Interviewer: The target is a DUF429 domain-containing protein, with this sequence: MVHGKPFIVVGLDLAGSPRRPTGLCVLRGLKAQPQVVFTDEEILGWIQQTKPDLVPIDAPLSLPKGRKTIQDRTGEHFRDCDLALRRRGIRFFPITLGPMRLLTERGLNLKEQIEAMGYRVVECYPGAAQDIWKLPRQHHDRPGLLAGLQKYGVRGLAEPLTGDELDAVTAALVGRWFLLGRGEMLGGEHGILVPRGRR

The starting design is an 86-residue minibinder: LTKEEKDKLWDESLVVVFQLSAAFEESFFSSDKKLKAELSKKINSYLDQIYAYFKKIGMDKLDFFYFANMYAIYNPELVEDYKKKI

Predicted complex (target, then binder):
Amino acid sequence: MVHGKPFIVVGLDLAGSPRRPTGLCVLRGLKAQPQVVFTDEEILGWIQQTKPDLVPIDAPLSLPKGRKTIQDRTGEHFRDCDLALRRRGIRFFPITLGPMRLLTERGLNLKEQIEAMGYRVVECYPGAAQDIWKLPRQHHDRPGLLAGLQKYGVRGLAEPLTGDELDAVTAALVGRWFLLGRGEMLGGEHGILVPRGRR
Amino acid sequence: LTKEEKDKLWDESLVVVFQLSAAFEESFFSSDKKLKAELSKKINSYLDQIYAYFKKIGMDKLDFFYFANMYAIYNPELVEDYKKKI
């Protein structure tokens, strides 16, 4: 609660292209408003309208050491936060893979614009949070993920909901945990936000 | 398997994953039909190898589908055809 009102978090499950669906969740306290959006303009419009306390984004928002752009073909493939995920036994794919480079480019551009609007952005990996909370990944058990988020107190999750939307809800919930002091940044200040534990 | 053994297999698989990514990109940006056909054969071979690594690590077909779907942006038909094969 900030000044007697609930936290507002906008969680994003970002796609690498505006032609593919992006999950977006406005989380007011524990009341979720999930949806699918496509364009950066739609995303920025929601952020402007809701004025969130935090914007967790499921996309790489930093570069490996030695790279000025994600398009660089030389340099390291892993960031410190990626290595921290690995030490936790959490699987991830290098951000230098072709599809991940497209996502990273979009994510970095959105981060810059959102921060210029005056809002906080953090990188989030919903899969890491789901592993830590022992909730199923959406590709294994979408209904089980929905039920698990409800058990964690999220309300407003009415079917039908896509996996992209549920990952956006997860990102928003981890963001709320961070604002409550129950999250941590893996890999330093500019790393990946995860929950500290299951409770 | 131990965490160390799984990590080693994962690292080995990543070599093939980088080869897969390069082949998808080269095919996507090429207009040479002969080259695209050759790259499609290589892509299928890389997918076979990666799926074998996933199984050794204890990852299942659904994990593999989630991985393979990342490459649909380059060639959705190839990805769907491969998934139907396995």
């Amino acid at each position: 609660m900030v000044h007697g009102k609930p936290f507002i978090v906008v969680g994003l499950d970002l796609a690498g292209s505006p032609r593919r669906p992006t999950g977006l969740c406005v989380l007011r306290g524990l009341k979720a408003q999930p949806q699918v959006v496509f364009t950066d303009e739609e995303i920025l419009g929601w952020i402007q309208q809701t004025k969130p306390d935090l914007v967790p984004i499921d996309a790489p928002l930093s570069l490996p050491k030695g790279r000025k752009t994600i398009q660089d073909r030389t340099g390291e493939h892993f960031r410190d936060c990626d290595l921290a995920l690995r030490r936790r036994g959490i699987r991830f794919f290098p951000i230098t893979l072709g599809p991940m480079r497209l996502l990273t480019e979009r994510g970095l551009n959105l981060k810059e614009q959102i921060e210029a609007m005056g809002y906080r952005v953090v990188e989030c990996y919903p899969g890491a949070a789901q592993d830590i909370w022992k909730l199923p990944r959406q590709h294994h058990d979408r209904p089980g993920l929905l039920a698990g988020l409800q058990k964690y107190g999220v309300r407003g999750l009415a079917e039908p909901l896509t996996g992209d939307e549920l990952d956006a809800v997860t990102a928003a919930l981890v963001g709320r945990w961070f604002l409550l002091g129950r999250g941590e940044m893996l890999g330093g200040e500019h790393g990946i936000l995860v929950p500290r534990g299951r409770r | 398997l131990t965490k160390e053994e799984k990590d080693k297999l994962w690292d080995e698989s990543l070599v093939v994953v980088f080869q897969l990514s390069a082949a998808f990109e080269e095919s996507f940006f090429s207009s040479d039909k002969k080259l695209k056909a050759e790259l499609s054969k290589k892509i299928n071979s890389y997918l076979d190898q990666i799926y074998a690594y996933f199984k050794k690590i204890g990852m299942d077909k659904l994990d593999f589908f989630y991985f393979a779907n990342m490459y649909a942006i380059y060639n959705p038909e190839l990805v769907e055809d491969y998934k139907k094969k396995i």

Where do they meet?

Designer: All the structures and outcomes here are computed, and none is measured. Binder helices 1 and 3 cover a hydrophobic stretch of the target that includes F93, P94, L97 and P99. Around it lie the target's R73, R86, R91, H77, H139 and H140. Each mutant is compared with the template, meaning the best design so far.

Interviewer: What does F18→T/D60→L do to the binder?

Designer: Predicted affinity falls. F18, in helix 1, rests against the target's H77, P94 and L97, whereas threonine only grazes H77. In a binder loop, leucine gives up D60's hydrogen bond to target H140. Either loss could be responsible.

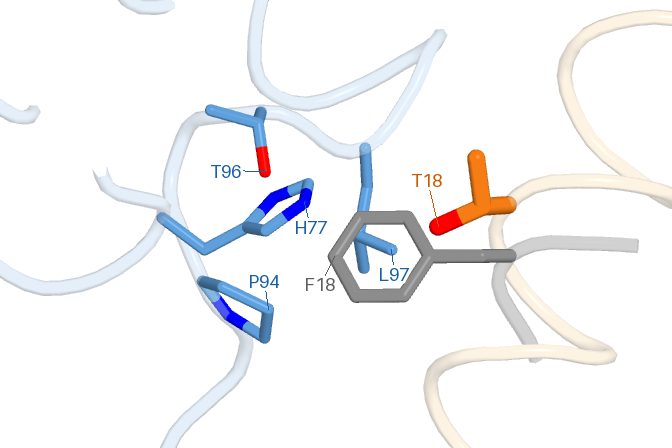
F18→T beside target H77, P94 and L97, with the old side chain gray, the new one orange and target residues blue. Throughout, dashed lines are the polar contacts of just the one model drawn; only those that persist from model to model count as bonds in the text.

Interviewer: And V17→I/D63→S?

Designer: That lowers predicted affinity. Isoleucine keeps valine's contact with target L97. In helix 3, however, D63 hydrogen-bonds to target H139 and H140, while serine reaches only H140, which may explain the drop.

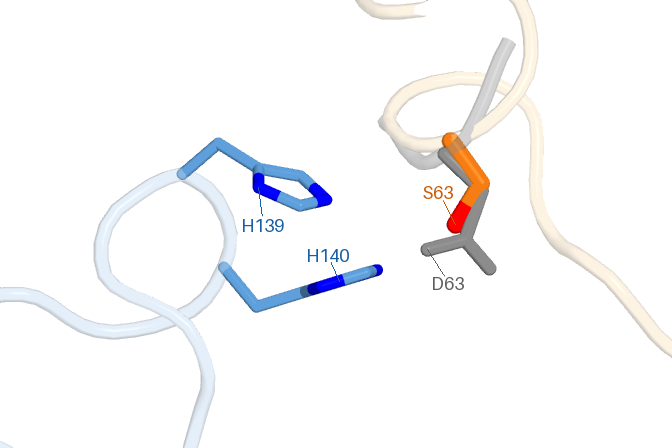
D63→S with target H139 and H140.

Interviewer: How does L14→V/L62→D fare?

Designer: Its predicted affinity falls. L14, in helix 1, spans target F78 and P94, but the shorter valine misses F78. Aspartate in helix 3 still touches target H140, while binder E25 loses its salt bridge to target R73. Reduced hydrophobic contact is one plausible cause.

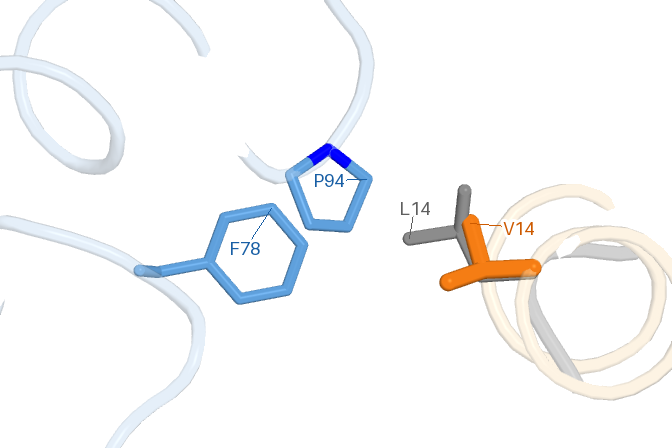
L14→V with target F78 and P94.

Interviewer: What about D11→Q/L62→Q?

Designer: Predicted affinity is about level, so the template stays. Neutral Q11 touches target R86 without the former salt bridge, and Q62 only skims the target's histidine pair. New hydrogen bonds from binder S21 and E25 to the backbone of target G98 may compensate.

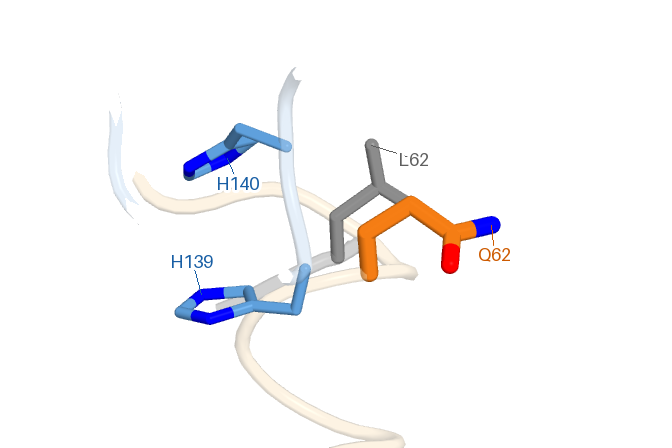
L62→Q near target H139 and H140.

Interviewer: What happens with F18→L/E25→L?

Designer: Predicted affinity falls sharply. The replacements remove the ring lying against target H77, P94 and L97, and the charge paired with target R73. This mutant cannot be placed reliably on the target, so its new contacts are unknown.

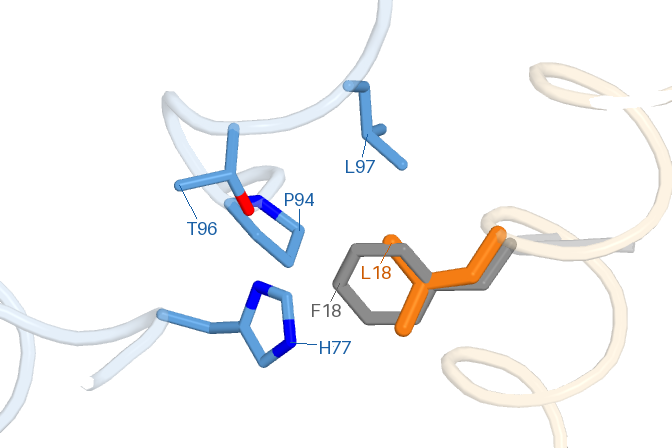
F18→L laid onto the template's pose, near target H77, P94 and L97.

Interviewer: And K3→L/F18→L?

Designer: Again there is a large fall in predicted affinity. K3, early in helix 1, only brushes the target, and L3 makes no lasting contact. L18 retains target H77 and L97 but loses P94. The shared replacement suggests that leucine substitutes poorly for the broad ring, though neither mutant isolates it.

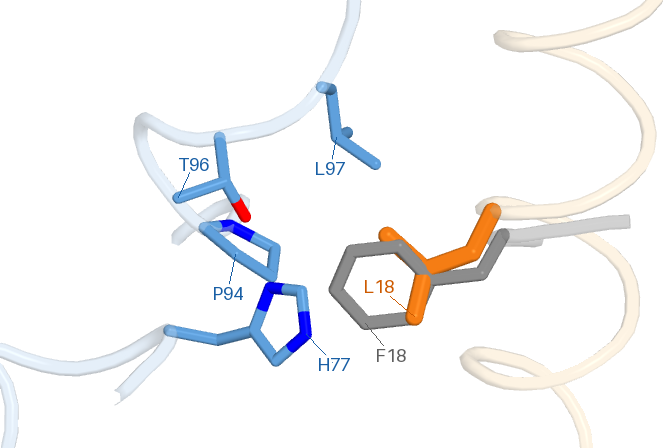
F18→L with target H77, P94, T96 and L97.

Interviewer: What comes of A22→E/Y71→W?

Designer: Predicted affinity rises, and this mutant becomes the template. In helix 1, A22 has no stable partner, whereas glutamate forms a salt bridge with target R73. In helix 3, the larger tryptophan keeps tyrosine's contact with target P99 and adds L97. Binder S21 also gains a hydrogen bond to the target's G98 backbone. Both charge pairing and wider hydrophobic coverage could contribute.

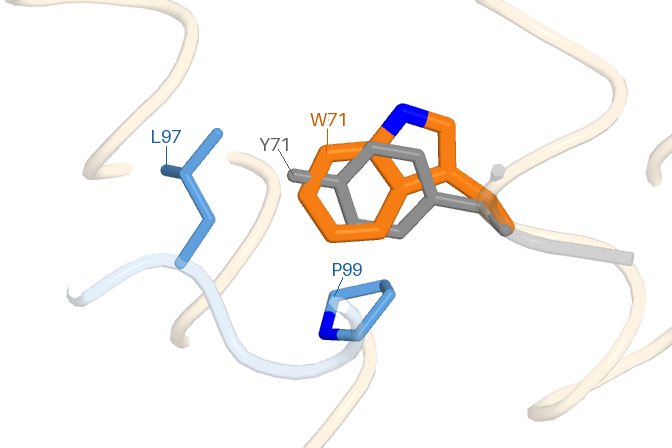
Y71→W with target L97 and P99.

Interviewer: How does L62→A/F65→V compare with that template?

Designer: Predicted affinity hardly moves, and neither replacement is kept. Alanine gives up most of leucine's contact with target H140, suggesting that contact matters little. Position 65, also in helix 3, has no consistent target contact with either side chain.

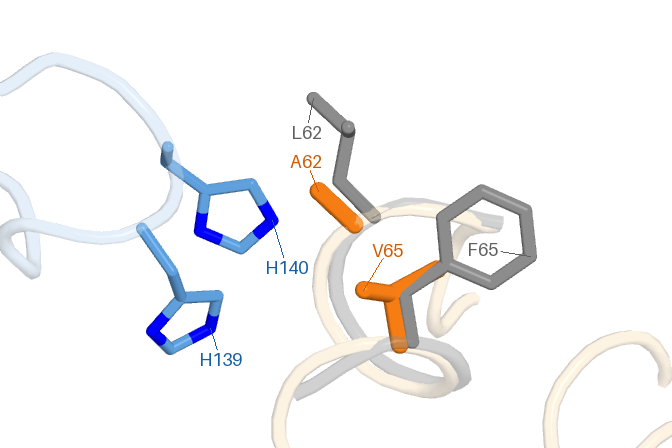
L62→A/F65→V with target H139 and H140.

Interviewer: And S21→D/F29→E?

Designer: Predicted affinity holds steady, as does the template. D21 preserves the hydrogen bond to target G98 and adds contact with L97, but binder E22 loses its salt bridge, perhaps an even trade. Position 29, further along helix 1, stays out of the interface.

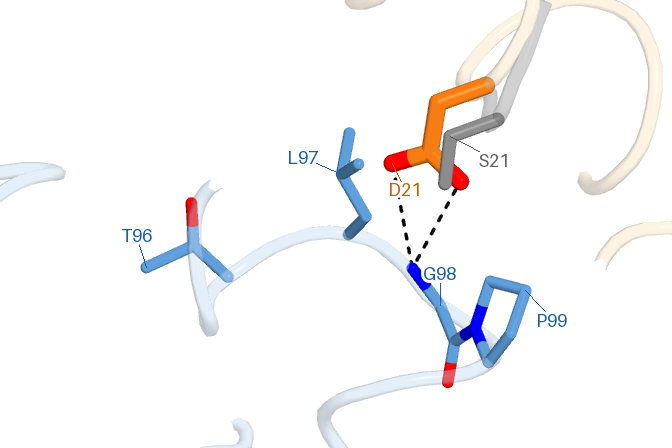
S21→D beside target L97, G98 and P99.

Interviewer: What does L62→A/N75→D do?

Designer: It leaves predicted affinity about the same and is not retained. A62 again loosens contact with target H140, and binder loop position 75 has no regular partner before or after. Binder L14 also loses target F78, so that contact alone may not explain the L14→V/L62→D result.

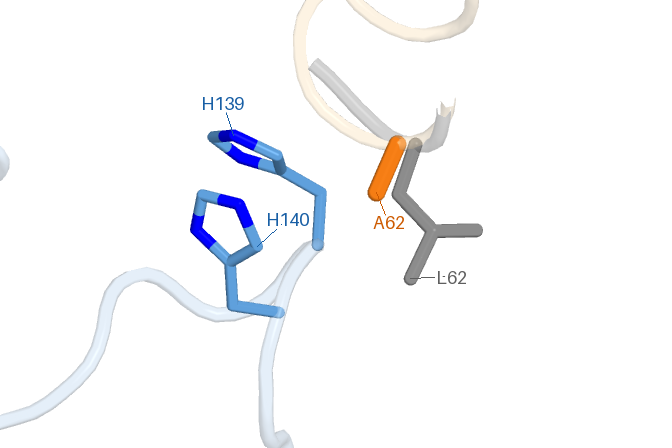
L62→A near target H139 and H140.

Interviewer: How about S21→D/W71→F?

Designer: There is no real change in predicted affinity, so the template stands. Phenylalanine keeps target P99 but misses L97, while D21 picks up L97 and still bonds to G98. Binder F54 gains contact with target F93, and binder E22 loses its salt bridge. These shifts may balance.

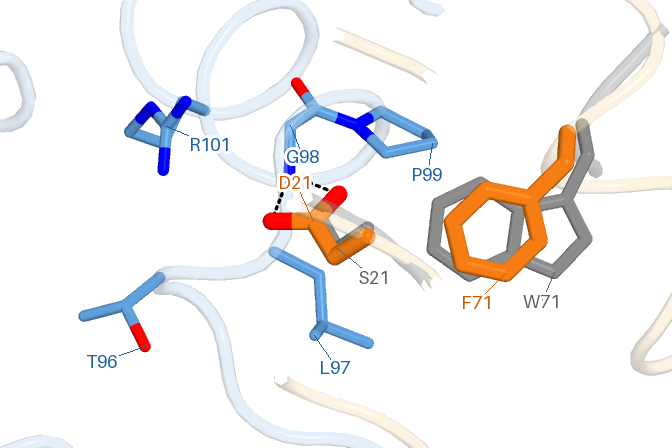
S21→D/W71→F with target L97, G98 and P99.

Interviewer: And K3→R/L62→E?

Designer: Predicted affinity is essentially unchanged, and both are set aside. Unlike lysine, arginine hydrogen-bonds to the backbone of target R86 and R87, while E62 sits more loosely against target H140 than leucine does. The added bonds bring no evident net benefit.

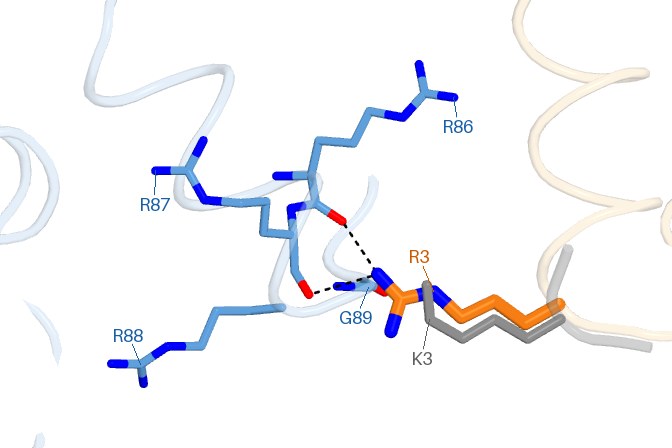
K3→R beside target R86, R87, R88 and G89.

Interviewer: What happens with F18→H/D63→S?

Designer: Predicted affinity falls steeply. Histidine still meets target H77, P94 and L97, but S63 bonds to neither H139 nor H140 of the target. Besides those lost bonds, a more polar ring may suit proline and leucine poorly, even when it reaches them.

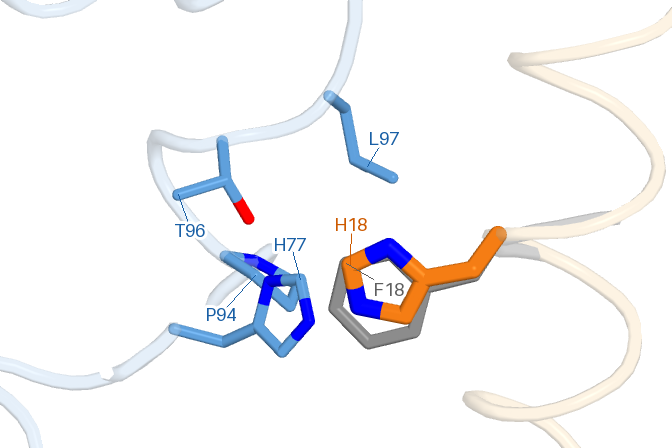
F18→H with target H77, P94 and L97.

Interviewer: How does S13→M/V17→M fare?

Designer: It raises predicted affinity and becomes the template. In helix 1, V17 contacts target L97, while the longer, flexible methionine reaches F93 as well. Position 13 has no persistent target contact either way, so M17 is the likelier contributor, though the two are not separated. The gain comes despite binder W10 losing target F93 and binder E22 losing its salt bridge.

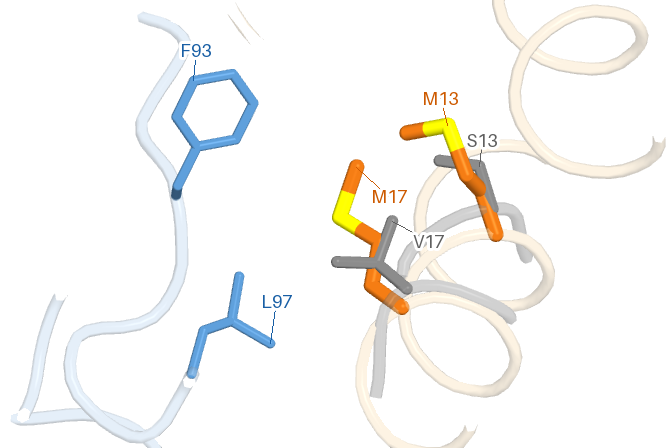
S13→M/V17→M with target F93 and L97.

Interviewer: What about D63→E/F67→L?

Designer: Predicted affinity falls. Glutamate keeps the charge and touches target H140, but loses aspartate's hydrogen bonds to H139 and H140, suggesting that side-chain length matters. Nearby in helix 3, leucine still meets target F93, although losing the aromatic ring could also cost something.

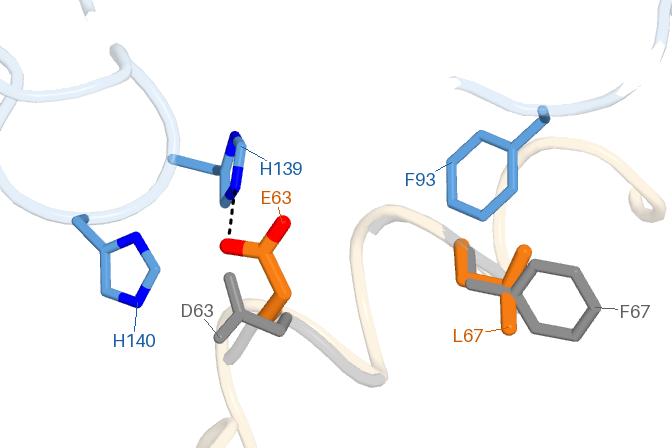
D63→E/F67→L with target F93, H139 and H140.

Interviewer: And S21→D/W71→F on this template?

Designer: Here predicted affinity falls. F71 again misses target L97, but S21 already touches that residue, so aspartate adds no new partner. Binder M17, E25 and I73 also lose their contacts with target L97, R101 and L102, respectively. A pair tolerated in one template can be costly in another.

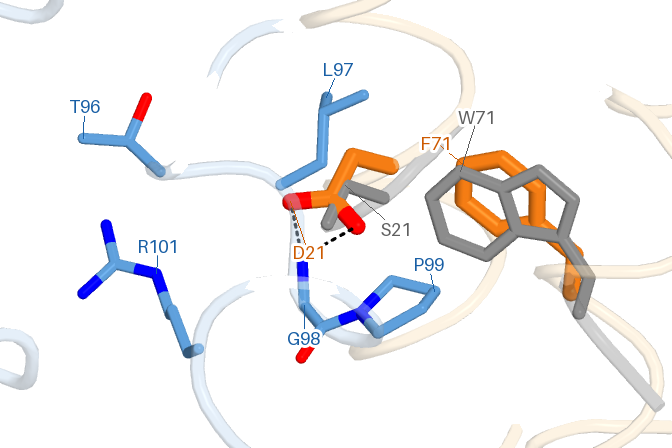
S21→D/W71→F beside target L97, G98, P99 and R101.

Interviewer: Which design comes out best overall?

Designer: The one carrying S13→M/V17→M/A22→E/Y71→W, with predicted affinity far above the start and a confidently modelled interface: LTKEEKDKLWDEMLVVMFQLSEAFEESFFSSDKKLKAELSKKINSYLDQIYAYFKKIGMDKLDFFYFANMWAIYNPELVEDYKKKI

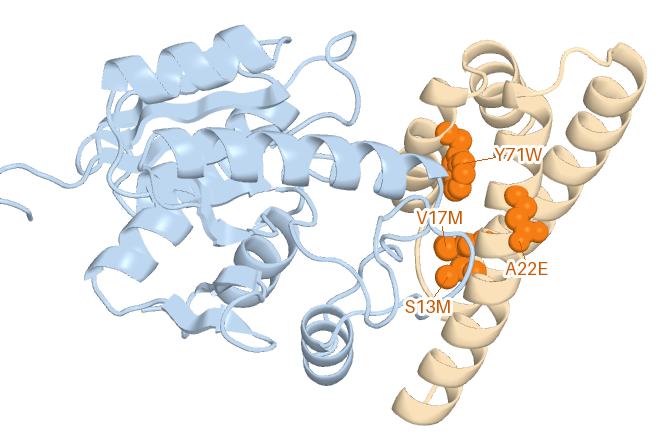
The final complex, with the target pale blue, the binder pale orange and the side chains of S13→M/V17→M/A22→E/Y71→W as orange spheres.

Interviewer: What does this target want from a binder?

Designer: The predictions favor large hydrophobic side chains over the target's F93, P94, L97 and P99. On the binder, that means phenylalanine at 18, methionine at 17 and tryptophan at 71, supported by L14, F67 and M70. They also favor aspartate at 63 for target H139 and H140, with binder D60 bonding alongside it. Binder S21 and Y74 hydrogen-bond to the target's G98 backbone, and acidic D11 and E25 meet its arginines, although the D11 salt bridge appears dispensable.

Binder positions 29, 62, 65 and 75 look tolerant. The replacements to avoid are smaller or more polar residues at 18, serine or glutamate at 63, and possibly a shorter side chain at 14. Because all the replacements come in pairs, each of these preferences remains an inference.